Client: The target is an SRPBCC family protein from Actinomycetota: MVRPLCGCGRDSGQYRVPVIRVEVSREYPTTTAAAFDYITDPANWPDYWPDLIRVETPERSWAEPGDEMRLRMRFMRSEVVMQMALDRLVPAQVVEYHSRQDGMPELRHERHWEQRDNGFRYRIAVSYEPRPGAKGFFDRVLVRRGVKKALTRTLDNLESRLT

The starting nanobody, numbered sequentially, is: QVKLEESGGGLVQAGGSLRLSCAASERTESIYAMAWFRQAPGAEREFVAVITWSDGSTYYADSVKGRFTISRDNAKVTVYLQMNNLKREDTAVYFCAVILSNDGFAVFPMRYYWGQGTQVTVSS

In silico complex, binder last:
Amino acid sequence: MVRPLCGCGRDSGQYRVPVIRVEVSREYPTTTAAAFDYITDPANWPDYWPDLIRVETPERSWAEPGDEMRLRMRFMRSEVVMQMALDRLVPAQVVEYHSRQDGMPELRHERHWEQRDNGFRYRIAVSYEPRPGAKGFFDRVLVRRGVKKALTRTLDNLESRLT
Amino acid sequence: QVKLEESGGGLVQAGGSLRLSCAASERTESIYAMAWFRQAPGAEREFVAVITWSDGSTYYADSVKGRFTISRDNAKVTVYLQMNNLKREDTAVYFCAVILSNDGFAVFPMRYYWGQGTQVTVSS
């Protein structure tokens, strides 16, 4: 499910830009606890995270708000670094974090585990503010489509891991 | 690094037509999209048209819909802009852009590169 957001409303004397939100979900036959443990363990991220080469900070925890990770991502013939910081974690329910990497707006990520009778619904979302100028057009149109494809591929990869 | 070679600009009378071309060379990664932007004197660079590489989807600025057509040749790694019924307000430097992605889909990260631009001048 894709939910575009337009950041309109109260003007506090500063220009407000629209927020773009992309959301997808899929049901899996595992428990929320088992899925949460697998998905949030950094050792497992290279198994399902598109284009991830490795976690560069494997000694760090990913459990408490403020925890940070550095990921090495494949890009063309070279590599880029994604910086992540955990904002909120509620076991088997919610993870929120934000990420930065060169050439992209800052992304806010949400991951939700929603209990179902014979499994759970995994709902994942990304939101961001478009960058100014010509890059803003790409962010509103092309980046949004690309984010949806990346999130969908993540859900596809998890099918072989959560069954 | 990708290099972009733009061509096809020039002087044309209002109501006339031009076709712009932009070839990407020395590319080592999959193309996500190629696009045309333009910049008139004293203005910011503005979007004109884009074509996504995997499925050929096109998007146009409202000011050019029905008059301009973007197309591609995958084998030559080239994008075209057919500009018909040109108006004086179409006068600008036209820039090609390529947007690259790891697998031709828009995954993180994306990068884009600009060409040098080609002048289009529409006289009355």

Consultant: Every structure and outcome here comes from computational prediction, not measurement.

Client: The first step changes binder tyrosine 59 to serine and tyrosine 113 to tryptophan.

Consultant: Tyr59 in CDR2 touches target Val141 and hydrogen-bonds to Arg145; Tyr113 has no steady partner. The predicted effect is neutral, so the start remains the incumbent. Ser59 only grazes those residues. Target Arg145 loses its salt bridge to binder Asp55 but bonds to Thr52, perhaps compensating.

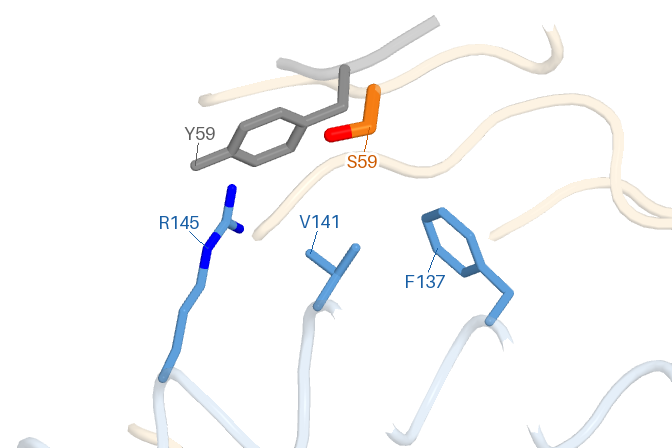
Tyrosine 59 to serine, with the old side chain gray, the new orange, and target Val141 and Arg145 blue. Dashes in these pictures mark polar contacts in a single prediction; the discussion ignores those that don't recur across predictions.

Client: What about tyrosine 59 to arginine with asparagine 102 to arginine?

Consultant: Tyr59 meets target Arg145, while Asn102 in CDR3 hydrogen-bonds to the target backbone at Arg74 and Met76. The predicted effect is negative. No reliable pose emerges, but added positive charge near target arginines may be unfavorable.

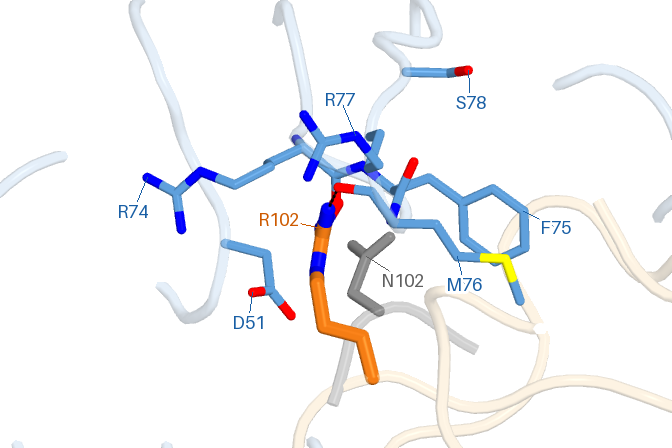
Asparagine 102 to arginine, near target Arg74, Phe75 and Met76.

Client: And threonine 28 to tyrosine with leucine 100 to glycine?

Consultant: Thr28 in CDR1 rests against target Arg77, and Leu100 in CDR3 against Met76. The prediction is negative, with uncertain placement. Glycine may forfeit a hydrophobic contact, though either change could be responsible.

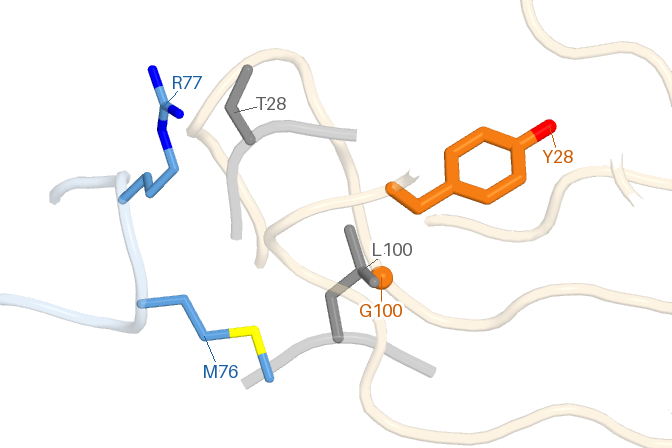
Leucine 100 to glycine and threonine 28 to tyrosine, beside target Met76 and Arg77.

Client: Proline 109 to asparagine with tyrosine 112 to tryptophan?

Consultant: In CDR3, Pro109 touches target Phe75 and Val80, and Tyr112 touches Phe138. Together they have a negative predicted effect. Without a dependable pose, contacts cannot explain it.

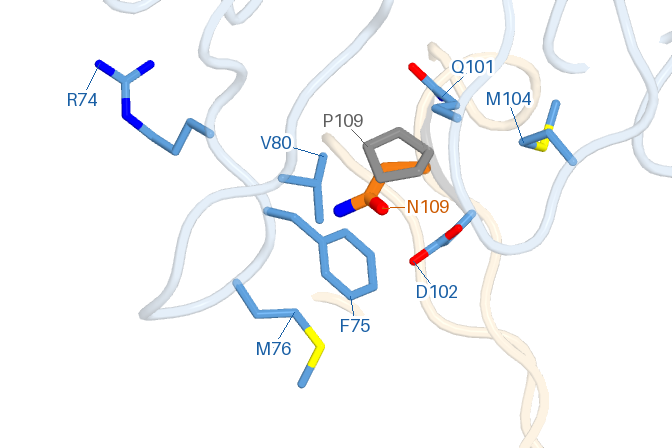
Proline 109 to asparagine, overlaid on the earlier pose near target Phe75, Val80 and Gln101.

Client: Tyrosine 32 to glutamate with valine 50 to leucine?

Consultant: Tyr32 in CDR1 and Val50 in CDR2 both contact target Leu142, the tyrosine also bonding to its backbone. The prediction is essentially unchanged, so the incumbent stays. The pose is too uncertain to say why.

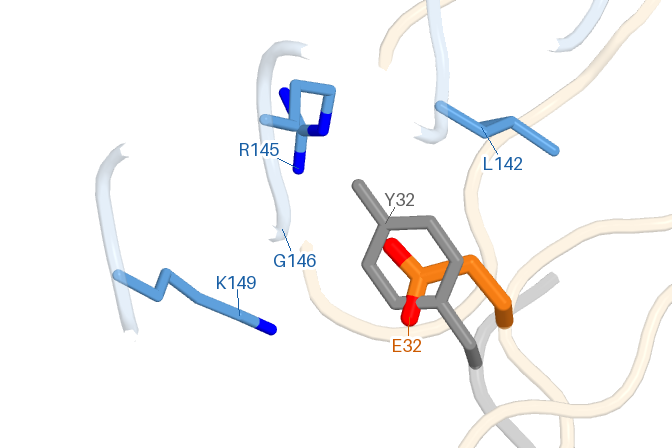
Tyrosine 32 to glutamate, near target Leu142, Arg145 and Lys149.

Client: Phenylalanine 108 to serine with methionine 110 to glycine?

Consultant: In CDR3, Phe108 lies against target Met104 and Leu107, and Met110 against Leu142 and Val143. The predicted effect is negative. Placement is unclear, but stripping large nonpolar side chains probably leaves this greasy surface poorly covered.

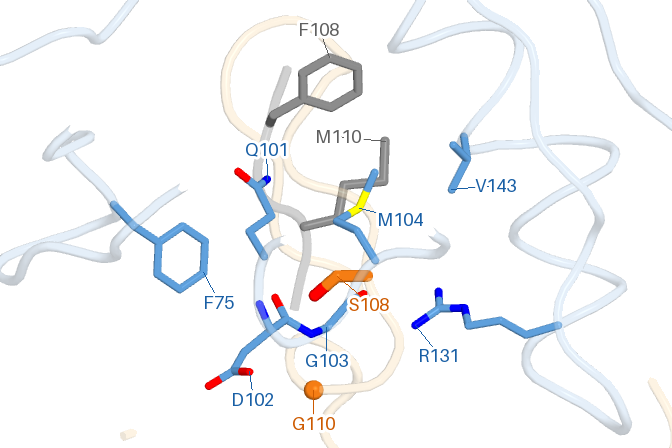
Phenylalanine 108 to serine and methionine 110 to glycine, overlaid on the earlier pose near target Met104 and Val143.

Client: Phenylalanine 105 to leucine alone?

Consultant: Phe105 in CDR3 leans on target Lys149. The predicted effect is neutral, and the change is not kept. Leucine skims target Asp51 and Arg153, while binder Phe108 gains a backbone bond to target Gln101. The ring seems dispensable.

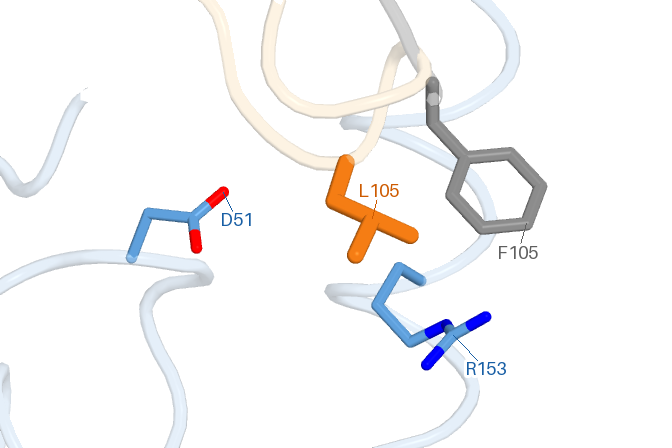
Phenylalanine 105 to leucine near target Asp51 and Arg153, with the old binder overlaid on the new pose.

Client: Aspartate 103 to asparagine?

Consultant: Asp103 in CDR3 only brushes target Arg153. The prediction stays level, and the incumbent stands. Asparagine finds no steady partner, suggesting the charge matters little in this pose.

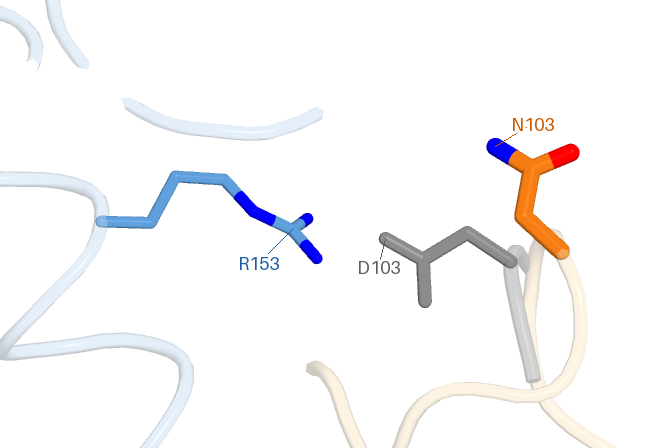
Aspartate 103 to asparagine, beside target Arg153.

Client: What if phenylalanine 105 to leucine accompanies proline 109 to asparagine?

Consultant: The old residues touch target Lys149 and the Phe75–Val80 patch, respectively. The predicted effect is positive, making this the incumbent. Asn109 contacts target Val80 and Gln101, Leu105 makes only glancing contacts, and binder Phe37 and Val50 reach target Phe137. Since leucine alone is neutral, asparagine appears to help in its company, perhaps by freeing the loop from proline's constraint. Its earlier showing may reflect the accompanying tryptophan.

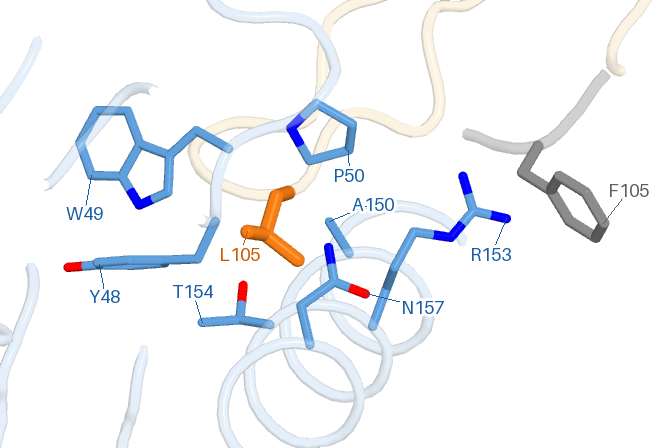
Phenylalanine 105 to leucine near target Pro50, Ala150 and Arg153, with the old binder overlaid on the new pose.

Client: From there, tyrosine 32 to leucine?

Consultant: Tyr32 now hydrogen-bonds to the target backbone at Leu142 and Gly146. The predicted effect is strongly negative, with no trustworthy pose. Leucine's side chain cannot make such bonds; the glutamate tolerated earlier is at least polar, which may explain the difference.

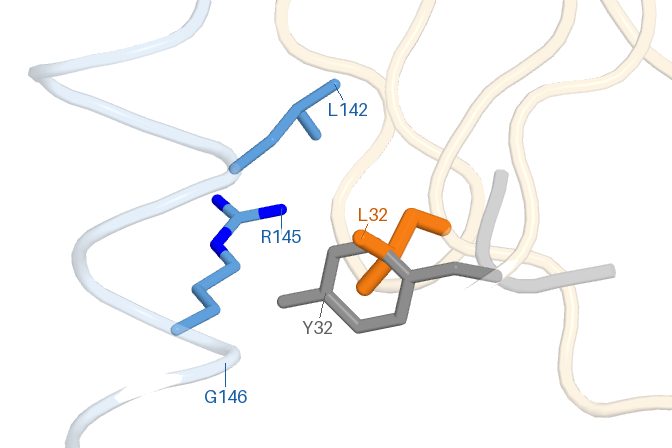
Tyrosine 32 to leucine, beside target Leu142, Arg145 and Gly146.

Client: Aspartate 103 to asparagine with alanine 106 to tryptophan?

Consultant: Asp103 now forms a salt bridge with target Lys149, and Ala106 nestles against Trp49. The prediction turns sharply negative, leaving the pose unresolved. Lost charge pairing or crowding by tryptophan could account for it.

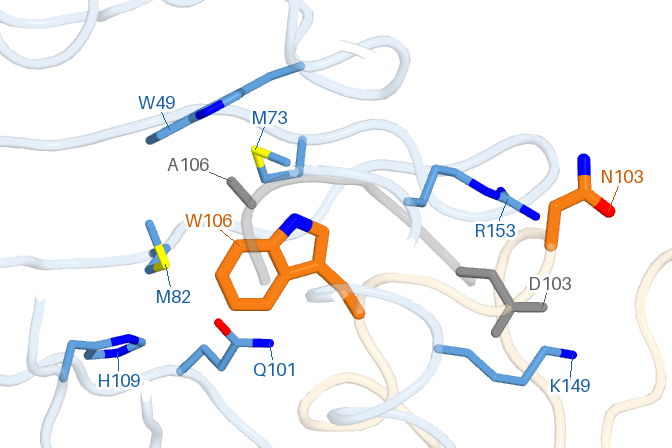
Alanine 106 to tryptophan and aspartate 103 to asparagine, overlaid on the earlier pose near target Trp49 and Lys149.

Client: Leucine 100 to histidine?

Consultant: Leu100 still sits against target Met76. A large negative effect is predicted. The geometry is uncertain, but a polar ring probably suits methionine less than an aliphatic chain does.

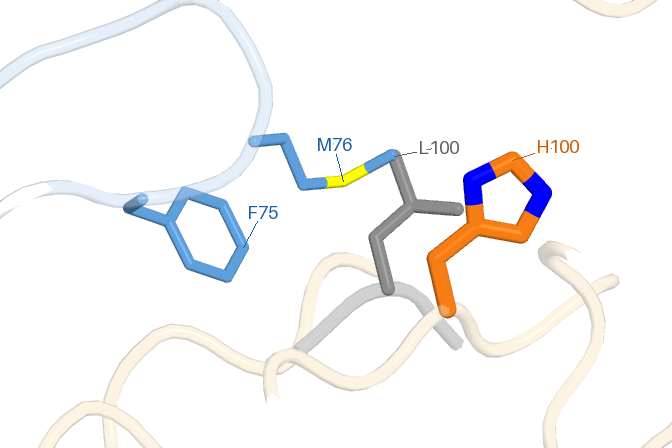
Leucine 100 to histidine, beside target Phe75 and Met76.

Client: Valine 107 to asparagine?

Consultant: Val107 in CDR3 contacts target Met82. The predicted effect is strongly positive, giving a new incumbent. Asn107 touches target Met73, hydrogen-bonds to Gln101, and bonds through its backbone to Asp51. The backbones of binder Gly104 and Ala106 gain bonds to target Arg153 and Asp51, respectively. The amide likely seats the loop within a polar network.

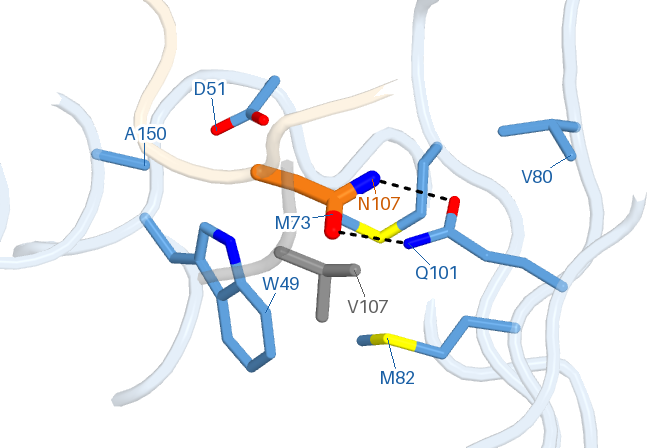
Valine 107 to asparagine, among target Asp51, Met73, Met82 and Gln101.

Client: Leucine 100 to isoleucine with glycine 104 to methionine?

Consultant: Leu100 touches target Met76, and Gly104 makes that backbone bond to Arg153. The predicted effect is neutral, so neither is kept. Isoleucine preserves the contact, consistent with an aliphatic preference. The new methionine merely grazes Arg153, suggesting that bond is expendable.

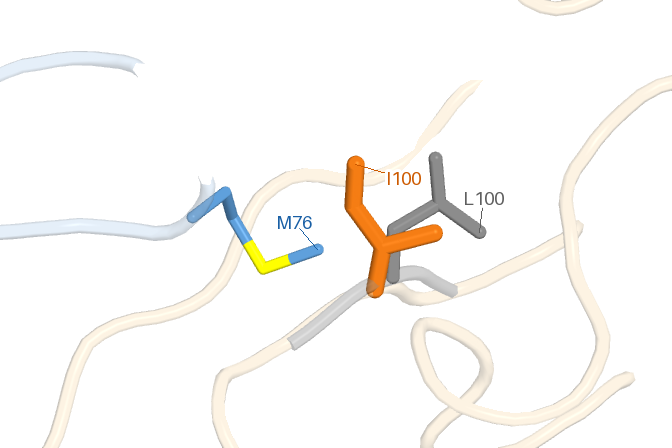
Leucine 100 to isoleucine, beside target Met76.

Client: Alanine 106 to glycine with asparagine 107 to valine?

Consultant: Both backbones bond to target Asp51; Ala106 also meets Trp49, and Asn107 meets Met73 and Gln101. The prediction is heavily negative. Valine touches target Trp49, Met73 and Met82, glycine touches little, and the bonds to Asp51 and from residue 107 to Gln101 disappear. Restoring valine could alone explain this, so glycine's share is unknown.

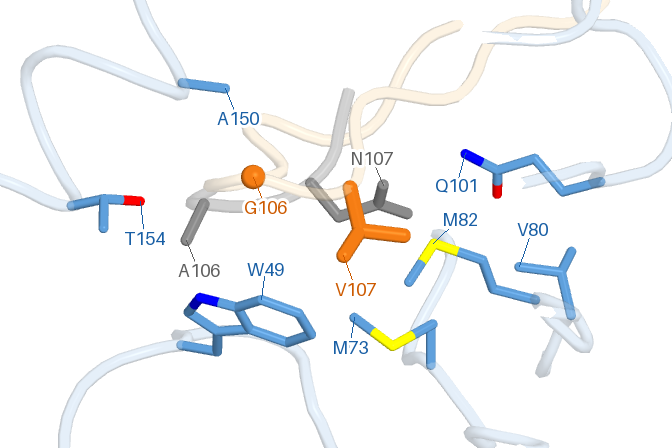
Asparagine 107 to valine and alanine 106 to glycine, near target Trp49, Met73 and Gln101.

Client: Tyrosine 32 to glutamate with asparagine 102 to tyrosine?

Consultant: Both bond to the target backbone, Tyr32 at Leu142 and Gly146, Asn102 at Met76. The predicted effect is very negative, with no credible pose. Glutamate's earlier tolerance casts suspicion on the bulky Tyr102, but that comparison involves a different incumbent.

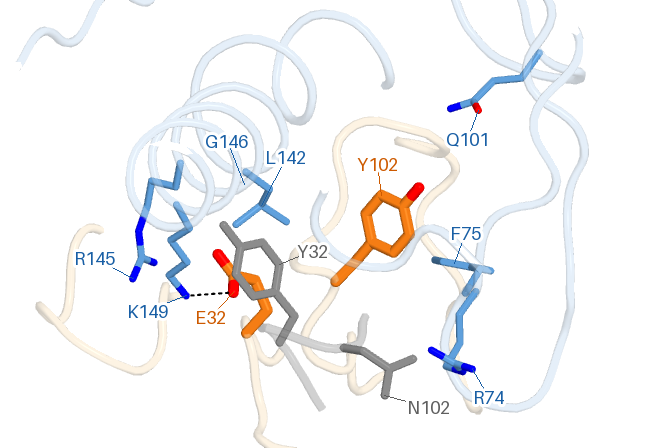
Tyrosine 32 to glutamate and asparagine 102 to tyrosine, near target Phe75, Leu142 and Gly146.

Client: Arginine 111 to glycine with tyrosine 112 to serine?

Consultant: Arg111 lies against target Phe75 and bonds to the backbone of Asp102; Tyr112 contacts target Lys135 and Phe138. The predicted effect is strongly negative. Placement is doubtful, but shortening both side chains plausibly removes support from both patches.

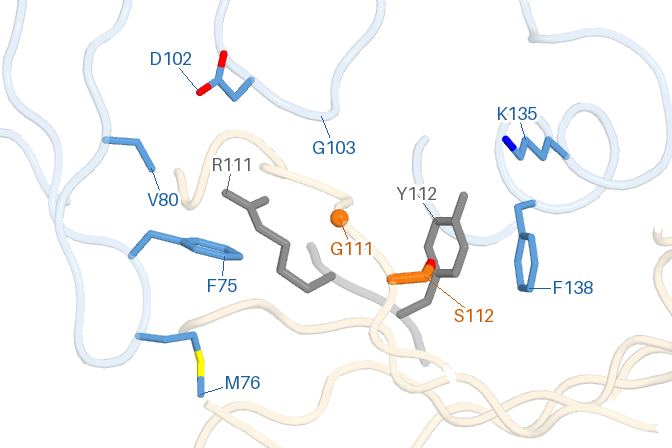
Arginine 111 to glycine and tyrosine 112 to serine, near target Phe75, Asp102, Lys135 and Phe138.

Client: Which design comes out best?

Consultant: The one carrying phenylalanine 105 to leucine, valine 107 to asparagine and proline 109 to asparagine. Its interface is confidently modelled, and the predicted effect relative to the start is strongly positive: QVKLEESGGGLVQAGGSLRLSCAASERTESIYAMAWFRQAPGAEREFVAVITWSDGSTYYADSVKGRFTISRDNAKVTVYLQMNNLKREDTAVYFCAVILSNDGLANFNMRYYWGQGTQVTVSS

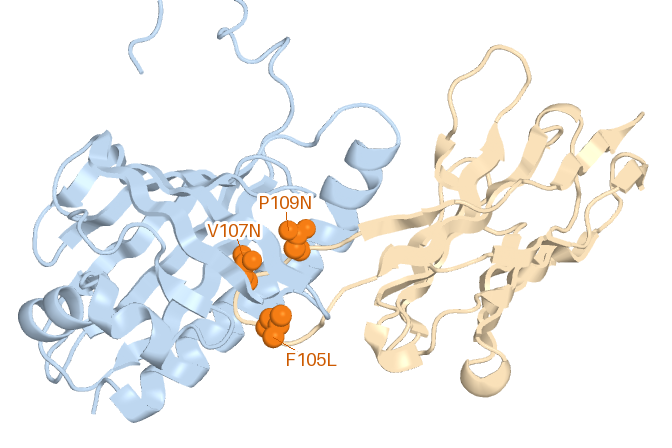
The final complex, with the target pale blue, the binder pale orange and changed side chains as orange spheres.

Client: So what does this target want?

Consultant: The predictions favor hydrophobic cover for the target's helical Phe137, Phe138, Leu142 and Val143, supplied by framework Phe37, Phe47 and Trp114 and by CDR3 Ile99, Phe108, Met110 and Tyr112. They also favor asparagines at binder positions 107 and 109 bonding to target Gln101, a loop backbone that reaches target Asp51, a hydrogen-bonding tyrosine at binder position 32, and an aliphatic residue at 100.

On the binder, they argue against leucine at 32, histidine at 100 and a return to valine at 107. Less certainly, since the evidence comes from paired changes, they discourage bulk at 102 or 106 and shrinking positions 108 and 110 through 112.